The surface covered by this binder was mostly helical, a mix of hydrophobic patches and polar or charged side chains, with a short loop at the end of the chain. It belonged to the N-terminal DNA-binding domain of an iron-dependent repressor from Eubacteriales.

Here is the target sequence: MLTYAQKKYLFAIYRLGQTGGVISSSDVSRLVGVSKASTVKMTQRLSDEGYILKEPYGKISLTDAGIKASSALFSSCLILCDFLKNRVGIDEKEADEDAVRIVAQVSENTVDKLVRFALGDAVNA

The binder was a nanobody, and it started as: QVQLQESGGGLVQAGGSLRLSCAASGRTFSTIFYGWFRQAPGKEREFVATVIVALDTTVYADFVKGRFTLSRDNAKNMVYLQMNSLKPEDTAVYYCGAKESIRNAKTPENYNYWGQGTQVTVSS

Structure prediction before any mutation:
Amino acid sequence: MLTYAQKKYLFAIYRLGQTGGVISSSDVSRLVGVSKASTVKMTQRLSDEGYILKEPYGKISLTDAGIKASSALFSSCLILCDFLKNRVGIDEKEADEDAVRIVAQVSENTVDKLVRFALGDAVNA
Amino acid sequence: QVQLQESGGGLVQAGGSLRLSCAASGRTFSTIFYGWFRQAPGKEREFVATVIVALDTTVYADFVKGRFTLSRDNAKNMVYLQMNSLKPEDTAVYYCGAKESIRNAKTPENYNYWGQGTQVTVSS
């Protein structure tokens, strides 16, 4: 079970990996907005749980499990953000921020059901 | 920008099988759906299958009737379409698409990015 903090780090690592470059722990620390020491602790935990690989010189990569978890979380955020903006009427910035909060802090079962509800008839109609 | 490249098409006899591949590259983190569509000469592009990235759940067109299976390798940004029990009417150019919004996943007009397509020809 991923914690809120772990999800924030995975979001950051996933976004950095999408640029095609080397993911450094310094870039993760800067993007998440935390100390290098906190980044080292959290990346070690993510590595121990099988989501990332820690490599020499602060290089980080996502494992297959890490990519699967990160992409699912990020896609859930996109779906809820679209729903909040276009069905609920929340402005874009607030919708983006609240989608991340929901996905990161609400139980996985509830997020799954919310995502399915937000999709509605997109694939069933 | 998302770039998509299909491969795996070819000529096969009726009853045969093919596996299509779609390689996704670029800024793929915004993709909500990956879909397979097909277009026969003189016809409009037709929905075949789509996967919901967040749920890893697939939806198929009715004509598929269990013959095709969409799968994904998220680590490699690959989307596959395993096509079994092929019929001559499956002959078409098959396209992979990526969609960044939640509406109308079965409608080709709403997909943001497309590959070049791969030809599938099924002889009787």

I'll number residues sequentially along each chain, without an antibody numbering scheme. Every structure you'll hear about was generated by a model, and every effect on binding was predicted from those structures rather than measured.

At the outset, the nanobody's CDR1 lay against target residues Y14, Q18, F74, L78 and I79. CDR2 reached from S75 across to V115, R116, L119 and V123, while CDR3 met I79, D82, L119 and the terminal loop. The framework touched the target's D64 and S71. A script chose the mutations, all in the binder, and each mutant was built from and compared with the best design so far, which I'll call the parent.

## T28A and S30G

We begin with a pair of mutations in CDR1, where T28 only grazed the target's Q18 and S30 grazed its L78. Carrying T28A and S30G, the binder was predicted to bind much like the parent. A28 had no consistent partner, and G30 still brushed L78. Elsewhere, binder D56 gained a salt bridge to target K68, while binder D73 came near the like-charged target D64. Probably neither small side chain had been contributing much. The starting design remained the parent.

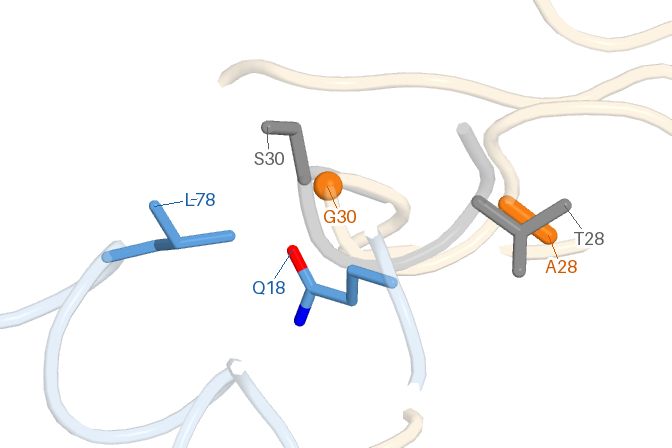
T28A and S30G are shown with target Q18 and L78, with old side chains in gray, new ones in orange and target residues in blue. In every panel, a dashed line is a polar contact in that particular model; the discussion ignores those that don't recur across predictions.

## N104K

Over in CDR3, N104 made only glancing contact with A122 in the target's terminal loop. All told, the N104K mutant was predicted to bind more strongly. K104 formed a main-chain hydrogen bond with A122. Binder A105 settled against target V123, and binder K106 rested on target A125 and paired with its backbone. The lysine made no salt bridge, so I suspect it helped by seating CDR3 better along that loop. This mutant became the parent.

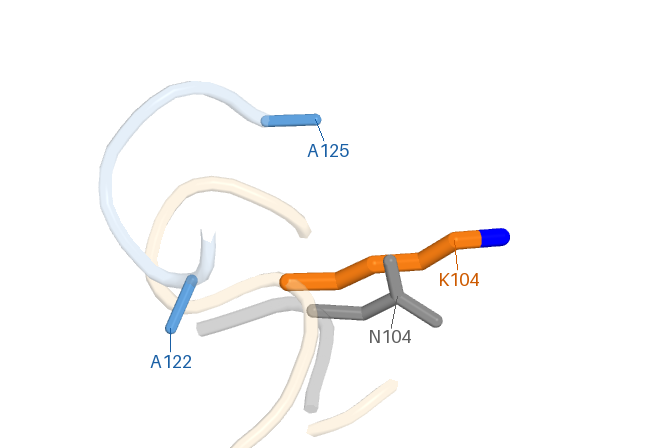
N104K is shown with target A122 and A125.

## I52V

In CDR2, I52 sat against the target's L119 and V123. Per the model, binding after I52V moved neither up nor down to speak of. Valine, one carbon shorter, kept L119 but no longer reached V123. Binder K104 picked up contact with target A125, while hydrogen bonds from CDR3 to target A122 and V123 dropped out. A slightly smaller hydrophobic side chain apparently sufficed here, but with nothing gained, isoleucine stayed.

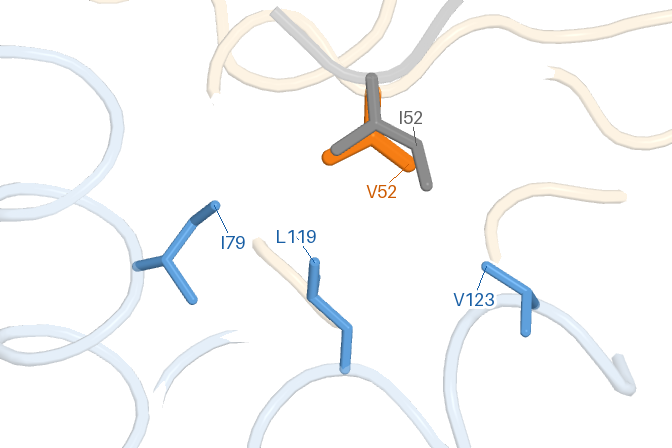
I52V is shown with target I79, L119 and V123.

## L55K

Further along CDR2, L55 lay on V115 and R116 of the target. According to the prediction, the L55K mutant bound worse than the parent. The lysine kept V115 and made a salt bridge with target D112, but gave up R116. Although binder I102 gained contacts, V53 and A54 lost their hold on target S75, and F29 left target Y14. An exposed salt bridge often earns little, and this one probably could not repay the lost packing and a positive charge near R116. Leucine was kept.

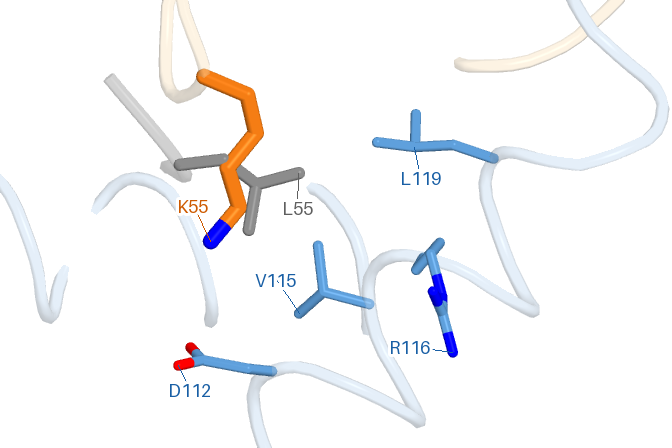
L55K is shown with target D112, V115, R116 and L119.

## F29M

Back in CDR1, the ring of F29 rested on the target's Y14 and Q18 in this parent. Carrying F29M, the binder was expected to bind better. Methionine touched Y14, R15, Q18 and F74 of the target, and its backbone hydrogen-bonded to Q18. Binder V53 also reached target S71, and the backbone of binder N74 bonded to target D64, though A54 lost its hydrogen bond to target S75. A flexible hydrophobic chain may have followed this surface more closely than a rigid ring could. The new parent carried both N104K and F29M.

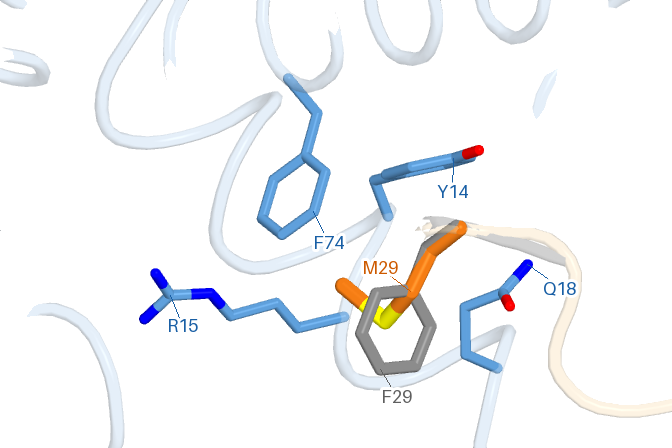
F29M is shown with target Y14, R15, Q18 and F74.

## D56I

D56, in CDR2, formed a salt bridge with the target's K68. All told, the D56I mutant was computed to bind far more weakly. Isoleucine found no lasting contact, and the nanobody shifted on the target. Binder R103 gained a salt bridge with target D82, but M29 lost its packing against target Q18 and F74. The original charge pair may have helped hold the binder in register, a job no hydrocarbon could take over. D56 stayed.

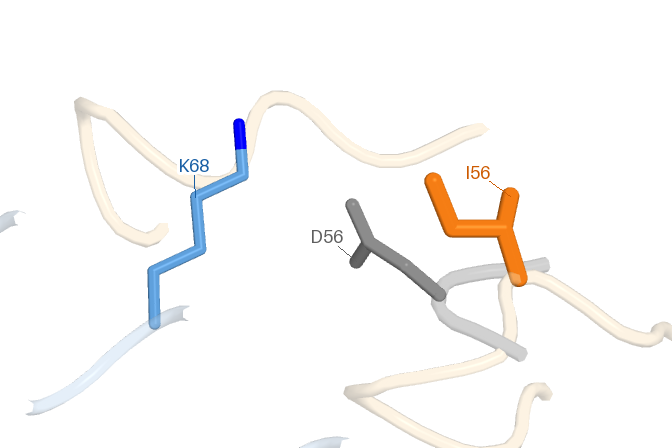
D56I is shown with target K68.

## T107V

T107, in CDR3, hydrogen-bonded to the backbone of the target's last residue, A125, through both its main chain and its side chain. Per the model, binding after T107V moved sharply downward. Valine made no stable contact, the binder changed position, and M29 again slipped off target Q18 and F74. Valine has nearly the shape of threonine but lacks the hydroxyl, which suggests that the polar group mattered. The mutation was dropped.

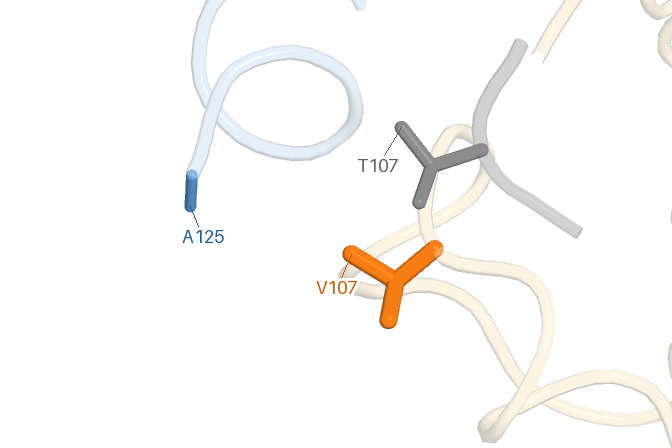
T107V is shown with target A125.

## K106I

Next door, K106 lay along the target's V123 and A125 and hydrogen-bonded to the backbone of both. According to the prediction, the K106I mutant bound far worse than the parent. The model could not place it reliably, so I have no new contacts to describe. Plausibly, a short, branched side chain could reproduce neither the reach of lysine nor its hydrogen bonding. Lysine was retained.

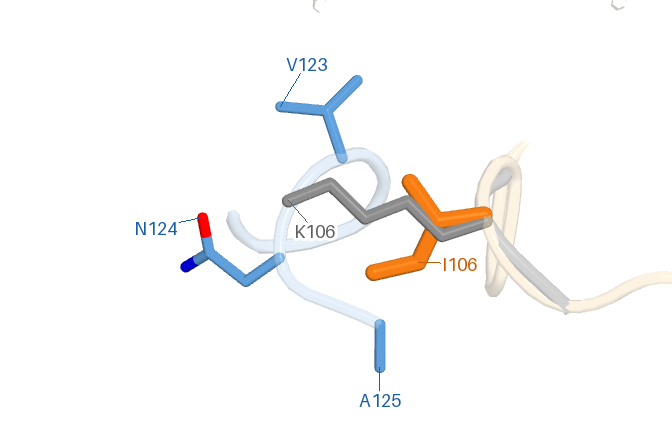
K106I is shown with target V123, N124 and A125, with the mutant laid onto the parent's pose.

## I32W

I32, in CDR1, nestled against the target's hydrophobic pair L78 and I79. Carrying I32W, the binder was predicted to bind far worse, and no trustworthy arrangement of the complex emerged. Tryptophan is hydrophobic too, so my guess is that its large, rigid indole did not fit against this helix. The parent was unchanged.

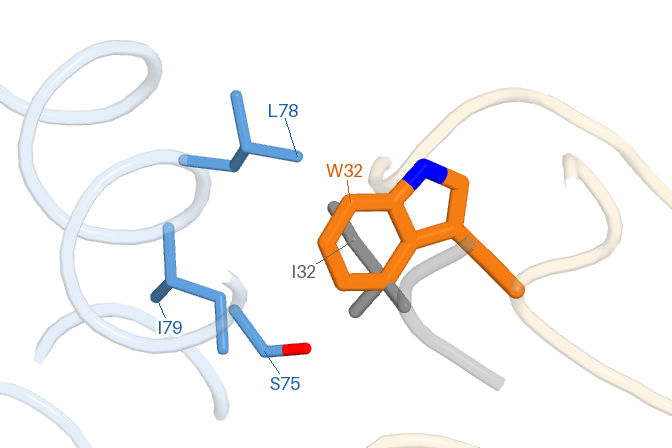
I32W is shown with target S75, L78 and I79.

## I52W

We return to I52, which in the parent still contacted target L119 and V123. All told, the I52W mutant was expected to bind much more weakly, with its position on the target left uncertain. Set that beside the valine result, and the likely reading is that this site tolerated a little less bulk but had no room for much more. I52 stayed.

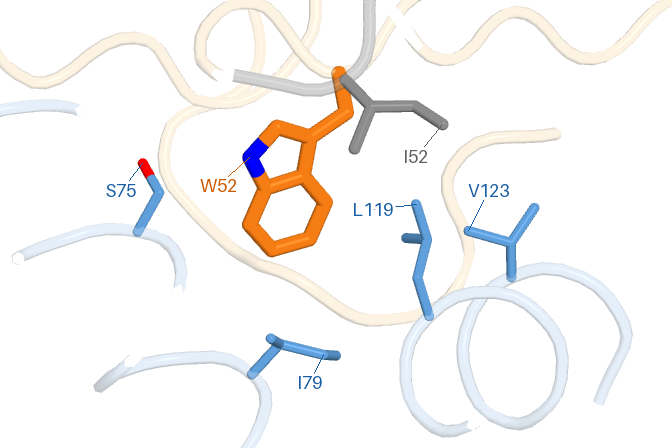
I52W is shown with target S75, I79, L119 and V123.

## T28D

By this stage, the backbone of T28 in CDR1 was hydrogen-bonded to the target's Q18. Per the model, binding after T28D fell steeply, and no dependable binding mode was found. Aspartate could in principle make the same backbone bond, so the contacts don't explain this. Since alanine had been tolerated here, alongside S30G in an earlier parent, I would suspect the added charge or a changed loop shape. Threonine was kept.

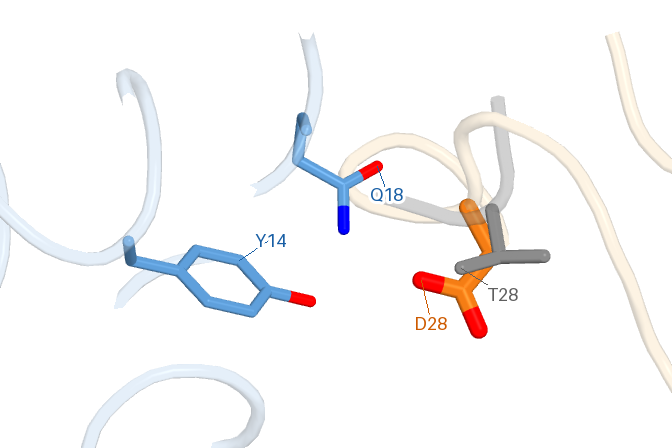
T28D is shown with target Y14 and Q18, with the mutant laid onto the parent's pose.

## M29E and L55F

This mutant changed both CDR1 and CDR2. M29 covered target Y14, R15, Q18 and F74, and L55 lay on target V115 and R116. According to the prediction, the mutant with M29E and L55F bound far worse than the parent. E29 kept only Q18 and F74, whereas F55 held the leucine's contacts and added target L119. The salt bridge from binder D56 to target K68 also disappeared. A carboxylate on a partly aromatic patch is a plausible culprit, but neither mutation was tried alone. Both were discarded.

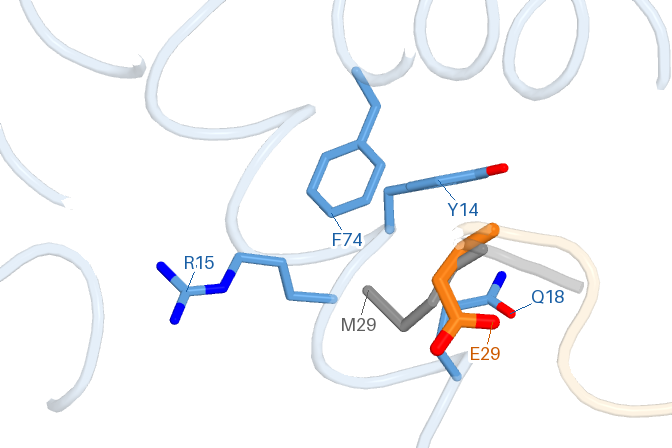
M29E is shown with target Y14, R15, Q18 and F74.

## R27E

R27, in CDR1, just brushed the target's Q18. Carrying R27E, the binder was computed to bind far worse than the parent. Glutamate had no regular partner, and the backbones of binder T28 and M29 both lost their hydrogen bonds to Q18. Reversing the charge may therefore have acted indirectly, by unsettling the neighboring stretch of loop. Arginine stayed.

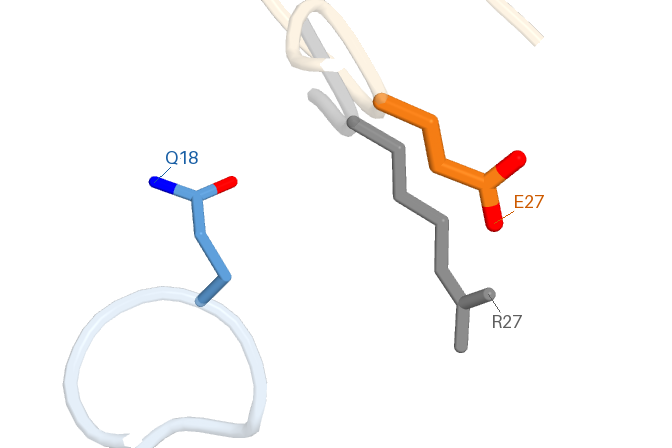
R27E is shown with target Q18.

## M29I and I32P

Here both mutations fell in CDR1, where M29 occupied the patch around target Y14 and F74, and I32 leaned on target L78 and I79. All told, the mutant with M29I and I32P was predicted to bind far more weakly, and the model gave no convincing placement for it. Proline constrains the backbone and removes an amide hydrogen, while isoleucine is shorter and stiffer than methionine. Either or both could have been responsible, and neither was carried forward.

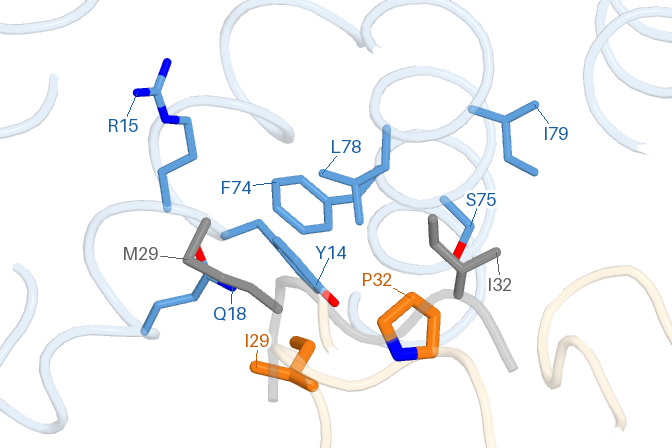
M29I and I32P are shown with target Y14, R15, Q18, F74, S75, L78 and I79.

## A54H

A54, in CDR2, sat close against the target's S75 and S76. Per the model, binding after A54H dropped a long way. Histidine touched target S71 and S75 but not S76. Despite some gains at binder F33 and I102, V53 lost target S71 and I52 lost target V123. The ring was probably too large for so close an approach to the helix and displaced its neighbors. Alanine was retained.

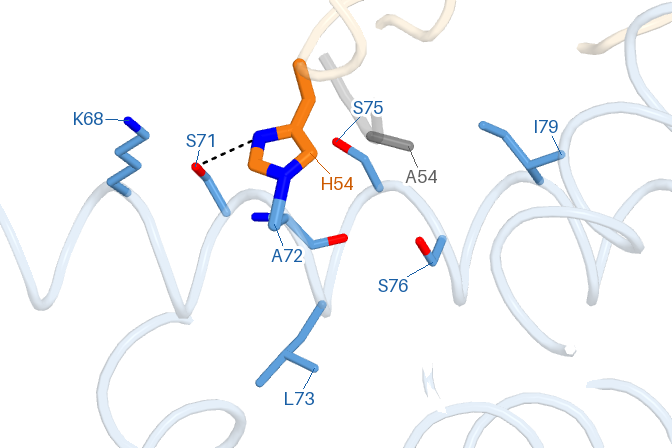
A54H is shown with target K68, S71, A72, L73, S75, S76 and I79.

## F33D

F33, in CDR1, made only light contact with target L119, A122 and V123. According to the prediction, the F33D mutant bound far worse than the parent, and its pose could not be pinned down. Such faint contacts hardly account for that. Perhaps the ring supported the binder's own loops, or a charge was costly beside those nonpolar residues. Phenylalanine stayed.

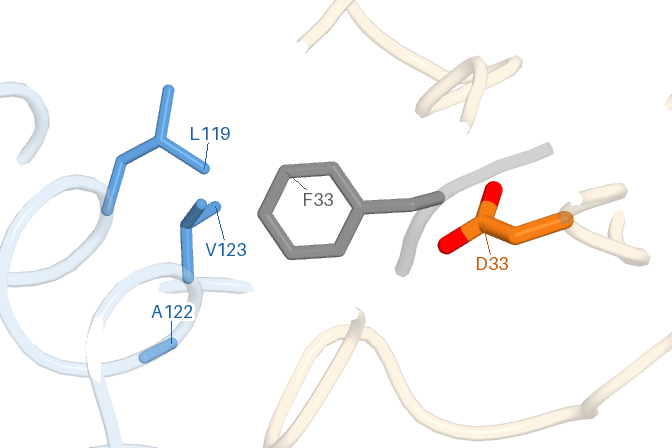
F33D is shown with target L119, A122 and V123.

## V53I and T57E

In CDR2, V53 rested on the target's S71 and S75, and T57 grazed its R116. Carrying V53I and T57E, the binder was predicted to bind better than the parent. I53 kept the same partners, and E57 formed a salt bridge with R116. That charge pair is a tempting explanation, but the extra carbon of isoleucine may also have improved the fit, and no mutant separated the two. Both mutations were kept.

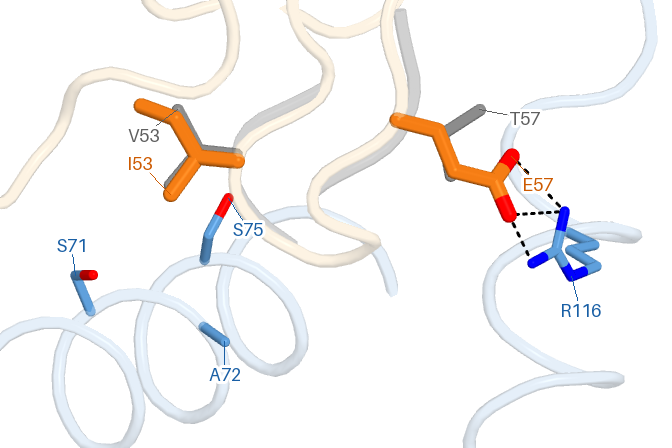
V53I and T57E are shown with target S71, A72, S75 and R116.

## The design and its target

That last mutant was the best overall. It combined F29M, V53I, T57E and N104K, had a confidently modelled interface, and was predicted to bind far better than the starting nanobody.

Here is its sequence: QVQLQESGGGLVQAGGSLRLSCAASGRTMSTIFYGWFRQAPGKEREFVATVIIALDETVYADFVKGRFTLSRDNAKNMVYLQMNSLKPEDTAVYYCGAKESIRKAKTPENYNYWGQGTQVTVSS

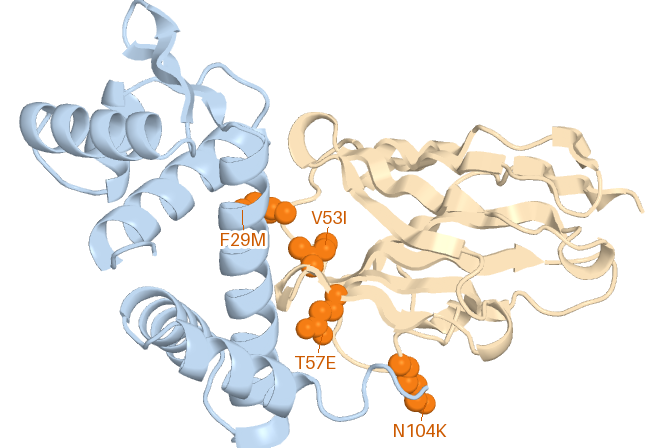
The whole final complex is shown with the target in pale blue, the binder in pale orange and the side chains that differ from the start as orange spheres.

So what did this target want? The predictions favored hydrophobic side chains of moderate size across the helices: methionine at binder position 29 against target Y14 and F74, isoleucine at 32 against L78 and I79, isoleucine or valine at 52 near L119 and V123, and leucine at 55 on V115 and R116. Along the helix bearing target S71 and S75, they favored valine or isoleucine at binder position 53 and a small residue at 54. Binder I102 also lay against target I79 and D82, though it was never varied.

Around that core, the model favored acidic residues facing the target's basic ones, with D56 opposite K68 and, less certainly, E57 opposite R116. In CDR3 it preferred K104, K106 and T107, a stretch able to hydrogen-bond with the backbone of the target's terminal loop, although the T107 contact was not evident in the final complex.

The predictions argued against bulky rings at binder positions 32, 52 and 54, lysine at 55, and acidic residues in CDR1 at 27, 28, 33 and possibly 29. They also disfavored trading the polar side chains at 56, 106 and 107 for hydrophobic ones.